Biochemist: An arginine in a loop stands out on our target, a thioredoxin domain-containing protein from Gammaproteobacteria: the starting nanobody meets both its charge and its backbone.

The target: MTKPYKGLLFLLLFAALSVWADEATKKSAAQNAKPKWYSTDTDGKPRIHLYFFGLKRCPHCREAKPFLPKLTESYPWLQLHQLELMGNRDNINLYIKMAKSLGKEARSVPAFLFCEKMRVGYGGENTTGAMLKQQLEACYQQRAQRLNPMPQRKKTE

The starting nanobody: QVQLVESGGGLVQAGGSLTLSCVASGRTSDISAMGWFRQAPGKEREFVAAISWDSGSTNYADSVKGRFTISRDDAKNTVYLQMNSLKPEETAVYYCAAGPFRVYMDESKLYIYWGQGTQVTVSS

Folding the sequences together gives this model.
């Protein structure tokens, strides 16, 4: 009875330490995480990250919200990050950091950040939305060429 | 980081005037707006006035329009709130705030830097 409980107690201690280590690792990684413009899926194909910064009370942000799921439905390679700014200091700081990395300032909403570009404003699906679709498609094709370049032949062959 | 220090609060009779000051220090390049909010005991914090750092555009709560004036001195990184014709219901702690956005300047949850507050007491 006591020997199995002592062994079980040691296992619980290791499991507890593993949980705390996992939480510390996740917190440290999140604090140091660099925002991604691109990633690669399990099939080796590119994934484009789109960051949408907005506010619930912002009329243009509300107009943009039904458009965002249409993008993810049209483009399986798109990773959407919808980031509410109201009362969220981490999202505000992320917006500032990403804008600064592009030589821009995080002053207004809505903002669309993707493919190392920043677009502020939303004028509707047939204007801003069409432009976003075109830019996302071009970005994906260019990224796909980088991940899957044509082989180069030697001249002597 | 940005630090904000308020001054100029105190006791004043109804109908009197006060000027509040807020000095910003540190990395002020991240600021696009500065403003004043106030909180009376048992009440929610409310917007008073704000000024855009870039354009100088101002915004006022309806309750203070025509009586309060917000202004700035870029050389001193200072924002002023001139309060005239003060009413007893304006007794509150007044907070200076600063944030990155030049839109929705009346929204306290978009300000990321806050002062410790200065008490204004308006006696009847």
């Amino acid at each position: 009875m006591t020997k199995p409980y002592k062994g079980l107690l040691f296992l619980l201690l290791f499991a507890a330490l593993s949980v705390w280590a996992d939480e510390a690792t996740k917190k440290s990684a999140a604090q140091n995480a660099k925002p991604k413009w691109y990633s690669t899926d399990t099939d080796g194909k590119p994934r484009i990250h789109l960051y949408f910064f907005g506010l619930k009370r912002c009329p243009h942000c509300r107009e943009a919200k039904p458009f965002l799921p249409k993008l993810t439905e049209s483009y399986p390679w798109l990773q959407l990050h919808q980031l509410e700014l109201m009362g969220n200091r981490d999202n505000i700081n992320l917006y500032i950091k990403m804008a600064k990395s592009l030589g821009k300032e995080a002053r207004s909403v809505p903002a669309f950040l993707f493919c190392e570009k920043m677009r502020v404003g939303y004028g509707g699906e047939n204007t801003t939305g069409a432009m976003l679709k075109q830019q996302l498609e071009a970005c994906y094709q260019q990224r796909a060429q980088r991940l899957n370049p044509m082989p180069q032949r030697k001249k002597t062959e | 980081q940005v630090q904000l220090v308020e001054s100029g609060g105190g006791l004043v009779q109804a109908g009197g005037s006060l000027t509040l000051s807020c000095v910003a220090s540190g990395r002020t390049s991240d600021i696009s707006a500065m403003g004043w909010f106030r909180q009376a005991p048992g009440k929610e914090r409310e917007f008073v006035a704000a000024i855009s750092w870039d354009s100088g555009s101002t915004n006022y709560a309806d309750s203070v329009k025509g009586r309060f004036t917000i202004s700035r001195d870029d050389a001193k990184n200072t924002v002023y709130l001139q309060m005239n014709s003060l009413k007893p219901e304006e007794t509150a702690v007044y907070y200076c705030a600063a944030g990155p956005f030049r839109v929705y300047m009346d929204e306290s949850k978009l300000y990321i830097y806050w002062g410790q507050g200065t008490q204004v007491t308006v006696s009847s």

Structural biologist: Every structure and outcome here comes from computation, not measurement. Numbering runs sequentially along each chain, and all changes are in the nanobody.

Biochemist: Do Asp30 to Pro and Phe101 to Leu improve complementarity?

Structural biologist: Yes, predicted binding improves greatly. In CDR1, position 30 trades a salt bridge with target Lys100 for nonpolar contact with helical Ile96. In CDR3, Phe101 touches target Leu85, Ile92, Tyr95, Ala106 and Arg107; leucine keeps only Arg107, while nanobody Pro100 gains target Ile92. The loops may settle better, though neither change earns credit alone. This mutant becomes the current lead.

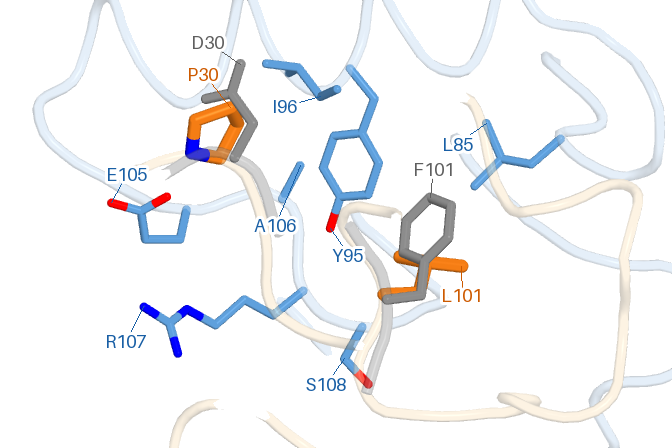
Phe101 to Leu and Asp30 to Pro near target Ile96 and Arg107, with old side chains gray, new ones orange and target residues blue. Dashes in these pictures mark polar contacts in a single prediction; a bond that most other predictions lack is treated as absent in the text.

Biochemist: Are Asp54 to Tyr and Arg102 to Tyr deleterious?

Structural biologist: Yes, they are predicted to be. In CDR2, Tyr54 rests against target Arg107 but cannot replace the aspartate's salt bridge. Tyr102 keeps the backbone hydrogen bond and packing with that arginine, and nanobody Val103 gains target Ser108, so the lost charge pair seems the likelier cost.

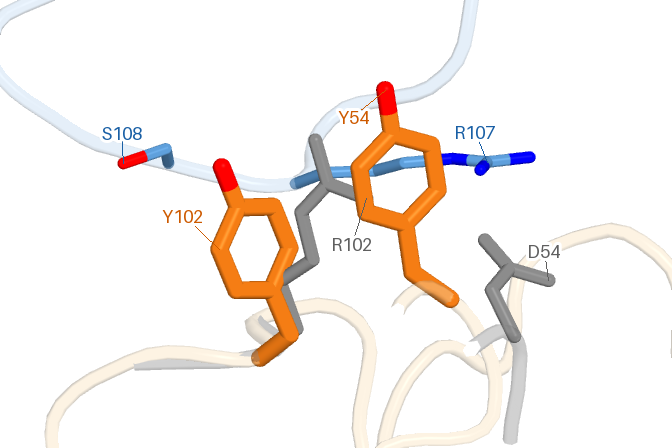
Arg102 to Tyr and Asp54 to Tyr beside target Arg107 and Ser108.

Biochemist: Are Pro30 to Asp and Lys109 to Glu gain-of-affinity changes?

Structural biologist: No, they sharply reduce predicted affinity. Asp30 recovers its salt bridge to target Lys100 but leaves Ile96. In CDR3, Glu109 still touches target Gly87, yet loses the backbone hydrogen bond there and the contact with Met86. The restored bridge apparently cannot compensate.

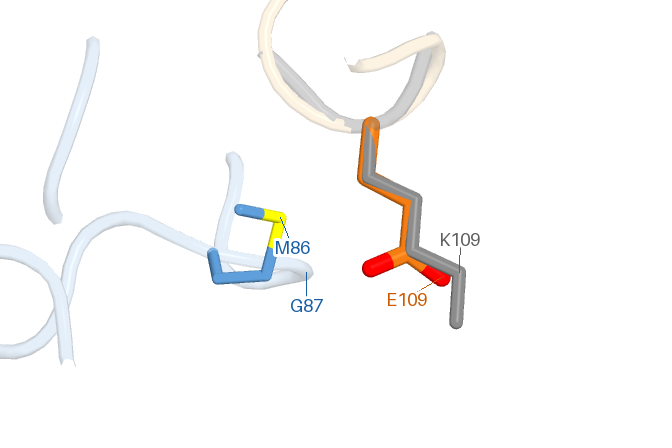
Lys109 to Glu beside target Met86 and Gly87.

Biochemist: If we change Tyr104 to Trp and Ile112 to Phe, do we lose affinity?

Structural biologist: Yes, expected affinity falls steeply. In the current lead's CDR3, Tyr104 lies against target Leu55, Arg57 and Cys58, and Ile112 against target Arg89 and Ile92. Larger side chains may not fit, but the mutant cannot be placed reliably enough to tell.

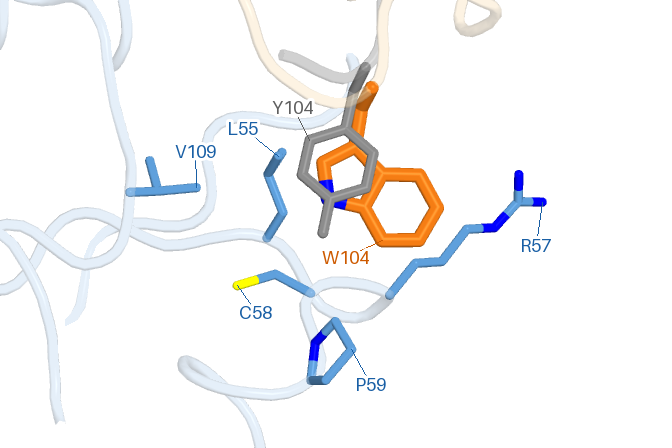
Tyr104 to Trp near target Leu55, Arg57 and Cys58.

Biochemist: Do Lys109 to Ile and Leu110 to Arg improve the fit?

Structural biologist: No, modelled binding is far worse, and the new contacts are uncertain. Leu110 normally covers target Leu55, Leu85 and Met86, a hydrophobic patch probably unsuited to a charge. Replacing Lys109 may also disturb its contacts with target Met86 and Gly87.

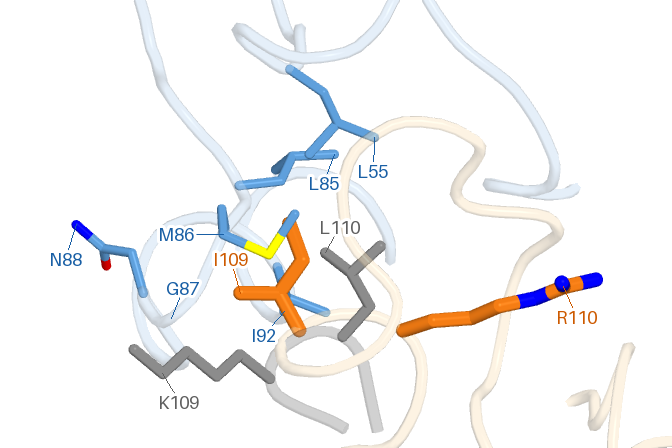
Lys109 to Ile and Leu110 to Arg, overlaid on the earlier pose, near target Leu55, Leu85, Met86 and Gly87.

Biochemist: Do Leu101 to Gln and Ile112 to Trp harm binding?

Structural biologist: Yes, severely in the prediction, which yields no trustworthy arrangement. Glutamine makes the side chain against target Arg107 polar, while tryptophan might crowd target Arg89 and Ile92. Either could be responsible.

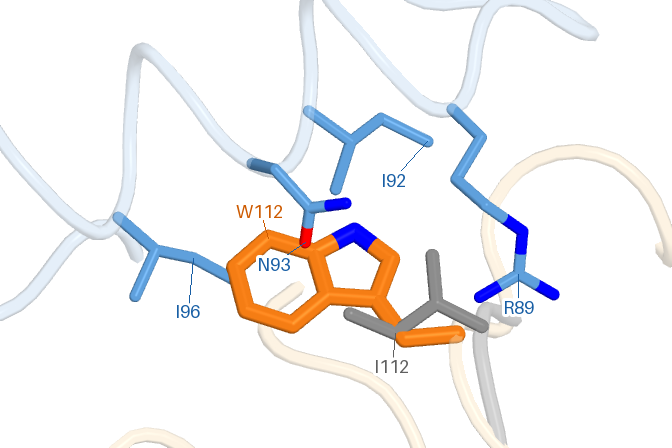
Ile112 to Trp, overlaid on the earlier pose, near target Arg89 and Ile92.

Biochemist: Do Ser32 to Gly and Asp106 to Glu bring a gain in affinity?

Structural biologist: Yes, predicted affinity improves. Position 32 still only grazes target Arg107, and the longer Glu106 retains the salt bridge to target Arg57. However, nanobody Ser29, Pro30 and Ile31 gain backbone hydrogen bonds to target Arg107. Perhaps glycine's flexibility lets CDR1 curl around the arginine, although its effect is not isolated. Both changes join the current lead.

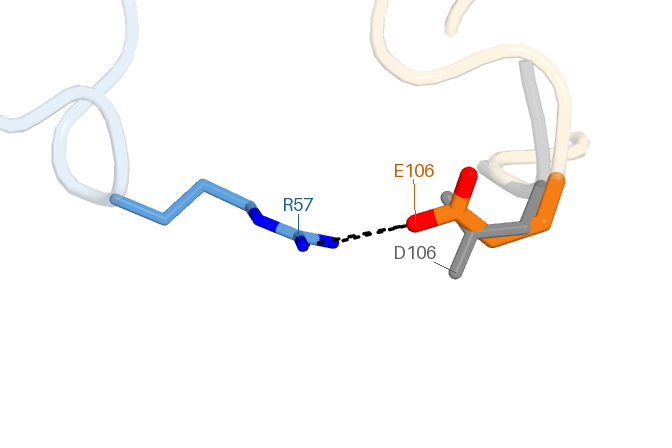
Asp106 to Glu beside target Arg57.

Biochemist: With Arg102 to Pro and Val103 to Tyr, do we lose affinity?

Structural biologist: No, we are predicted to gain it. Pro102 stays against target Arg107 without the old backbone hydrogen bond. Tyr103, like valine, only brushes target Arg107 and Ser108, and nanobody Leu101 loses Ser108. These contacts do not explain the gain; proline might stiffen CDR3 or relieve repulsion between the arginines. Both changes carry forward.

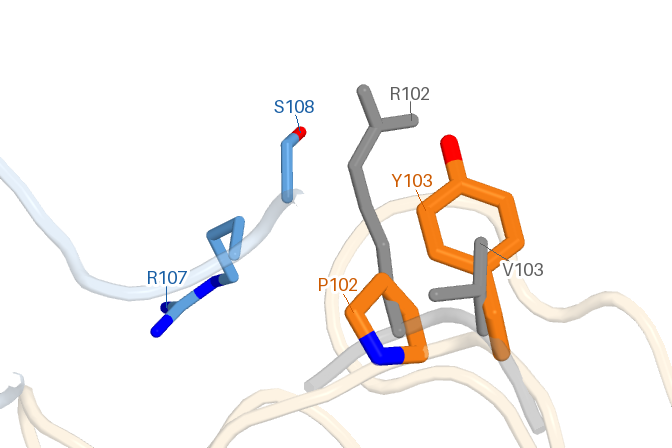
Val103 to Tyr and Arg102 to Pro beside target Arg107 and Ser108.

Biochemist: Do Ser29 to Gln and Leu101 to Gln make the surfaces more complementary?

Structural biologist: No, computed binding worsens greatly, with no dependable placement. In the current lead, both positions meet target Arg107, Ser29 by a backbone hydrogen bond and Leu101 by packing. Gln101 now appears in two poor mutants, which suggests, without proving, that polarity is unwelcome there.

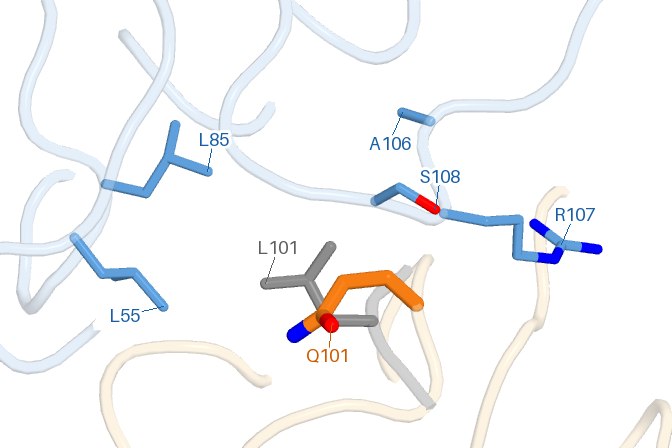
Leu101 to Gln, overlaid on the earlier pose, near target Leu85 and Arg107.

Biochemist: Are Glu107 to Asp and Ile112 to Val detrimental?

Structural biologist: Yes, predicted binding weakens. Nanobody Asp107 keeps the salt bridge to target Arg57 and the contact with Met86. Val112 still meets target Arg89 and Ile92, even adding a backbone hydrogen bond to Arg89. Shorter side chains may fit less snugly, but the contacts show no clear cause.

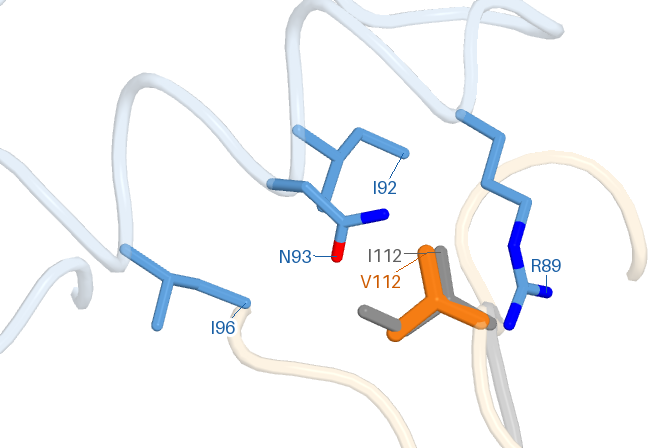
Ile112 to Val beside target Arg89 and Ile92.

Biochemist: Do Pro100 to Leu and Pro102 to Ala raise affinity?

Structural biologist: No, modelled affinity drops a long way. Leu100 touches target Ile92, Ile96 and Ala106 as proline does, but Ala102 scarcely reaches target Arg107, and nanobody Pro30 loses its hydrogen bond to that arginine. The prolines may hold CDR3 in a useful shape.

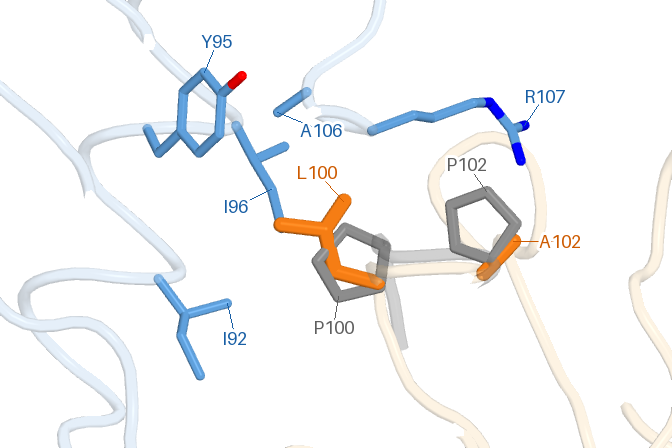
Pro100 to Leu and Pro102 to Ala near target Ile92, Ile96, Ala106 and Arg107.

Biochemist: Do Ser29 to Thr and Tyr103 to His cost us affinity?

Structural biologist: No, predicted affinity is about the same. Thr29 preserves the backbone hydrogen bond to target Arg107. His103 has no persistent partner, but tyrosine only skims target Arg107 and Ser108, so there seems little to lose. The current lead stays.

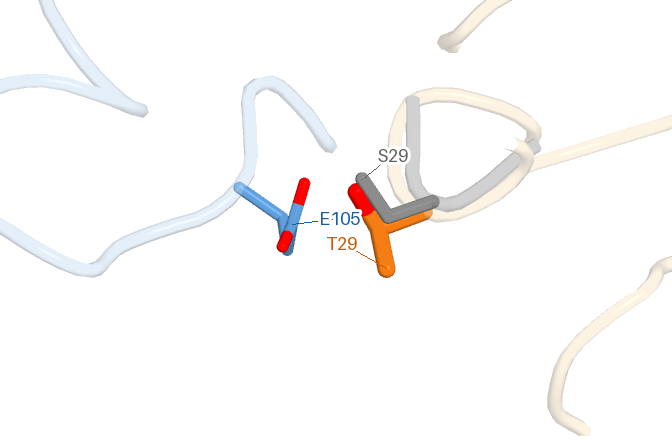
Ser29 to Thr near target Glu105.

Biochemist: Does pairing Ser29 to Thr with Leu101 to Val improve the interface?

Structural biologist: No, expected binding is much worse. Val101 only grazes target Leu85, Ala106 and Arg107. Position 29 loses its bond to target Arg107, and nanobody Pro30 leaves target Ile96. Since the previous mutant tolerates Thr29, the shorter, beta-branched valine is the likelier cause.

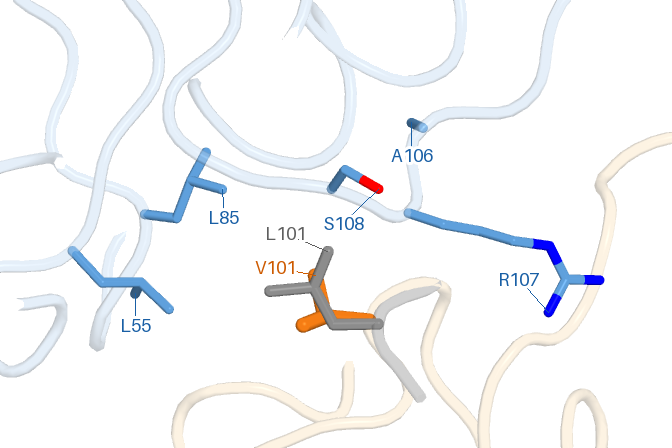
Leu101 to Val near target Leu85, Ala106 and Arg107.

Biochemist: Are Ser29 to Arg and Pro30 to Ala deleterious?

Structural biologist: No, they are predicted to be roughly neutral. Arg29 keeps the backbone hydrogen bond to target Arg107. Ala30 loses proline's bond to that arginine and most of its contact with target Ile96, but a new salt bridge from nanobody Arg27 to target Glu105 may compensate. Neither change is kept.

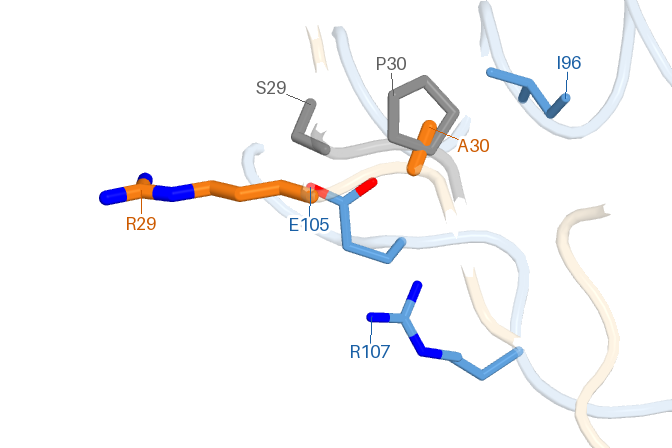
Pro30 to Ala and Ser29 to Arg near target Ile96, Glu105 and Arg107.

Biochemist: Are Pro100 to Trp and Tyr104 to Lys gain-of-affinity changes?

Structural biologist: No, computed affinity falls heavily, and the geometry is unresolved. Tryptophan may be too bulky for proline's place against target Ile92, Ile96 and Ala106. Lysine removes the ring lying on target Leu55, Arg57 and Cys58, and could repel Arg57.

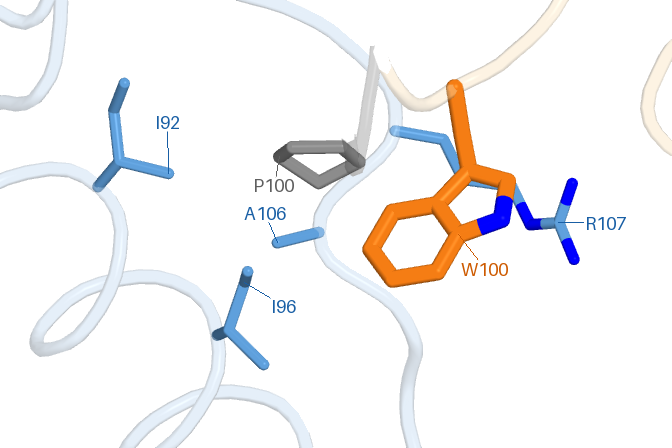
Pro100 to Trp near target Ile92, Ile96 and Ala106.

Biochemist: If we change Gly32 to Glu and Pro100 to Arg, do we lose affinity?

Structural biologist: Yes, the predicted loss is large, with no convincing bound structure. Glutamate might restrict CDR1 where glycine skirts target Arg107, while arginine would bring bulk and charge to the target's nonpolar Ile92, Ile96 and Ala106.

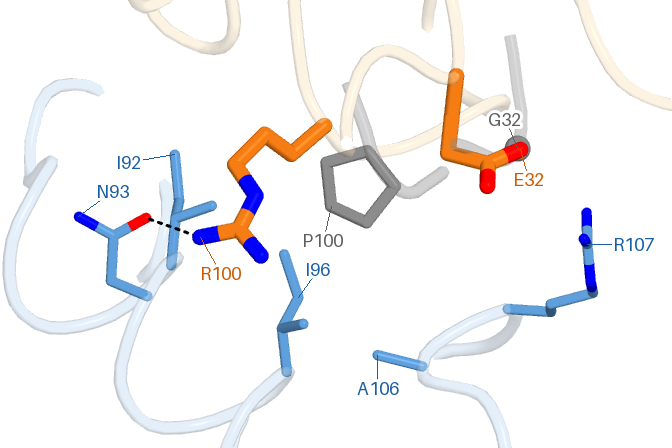
Pro100 to Arg and Gly32 to Glu near target Ile92, Ile96 and Arg107.

Biochemist: Which design is best overall?

Structural biologist: The one carrying Asp30 to Pro, Ser32 to Gly, Phe101 to Leu, Arg102 to Pro, Val103 to Tyr and Asp106 to Glu. It is predicted to bind far better than the start, with a confidently modelled interface.

Its sequence: QVQLVESGGGLVQAGGSLTLSCVASGRTSPIGAMGWFRQAPGKEREFVAAISWDSGSTNYADSVKGRFTISRDDAKNTVYLQMNSLKPEETAVYYCAAGPLPYYMEESKLYIYWGQGTQVTVSS

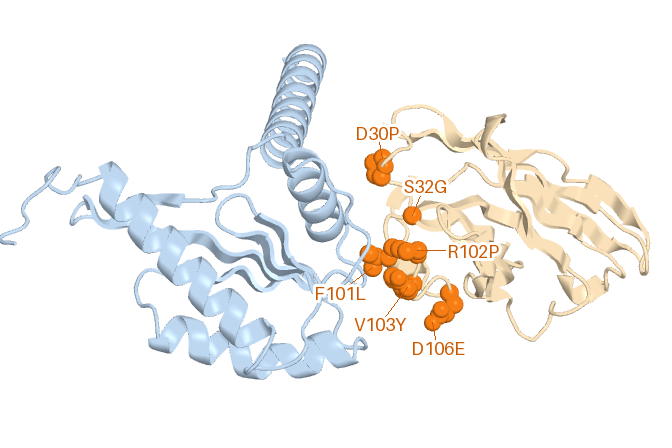
The final complex, with the target pale blue, the nanobody pale orange and side chains differing from the start as orange spheres.

Biochemist: What does this target want from a binder?

Structural biologist: The predictions favor surrounding target Arg107 with backbone hydrogen bonds from nanobody positions 29 to 31, an acid at 54, and packing from Leu101 and Pro102, with glycine at 32 nearby. They favor compact, nonpolar Pro100 against target Ile92 and Ile96, Leu110 on the hydrophobic patch, and Ile112 beside target Arg89 and Ile92. Target Arg57 suits the nanobody's aromatic Tyr104 and acids at 106 and 107, while the backbone of Lys109 pairs with target Gly87.

Nanobody positions 29 and 103 look more tolerant. Because the changes come in pairs, individual preferences remain inferences, but the predictions disfavor bulk at 100, 104 and 112, positive charge at 100, 104 and 110, glutamine or valine at 101, shortening 107 and 112 together, and losing the acid at 54.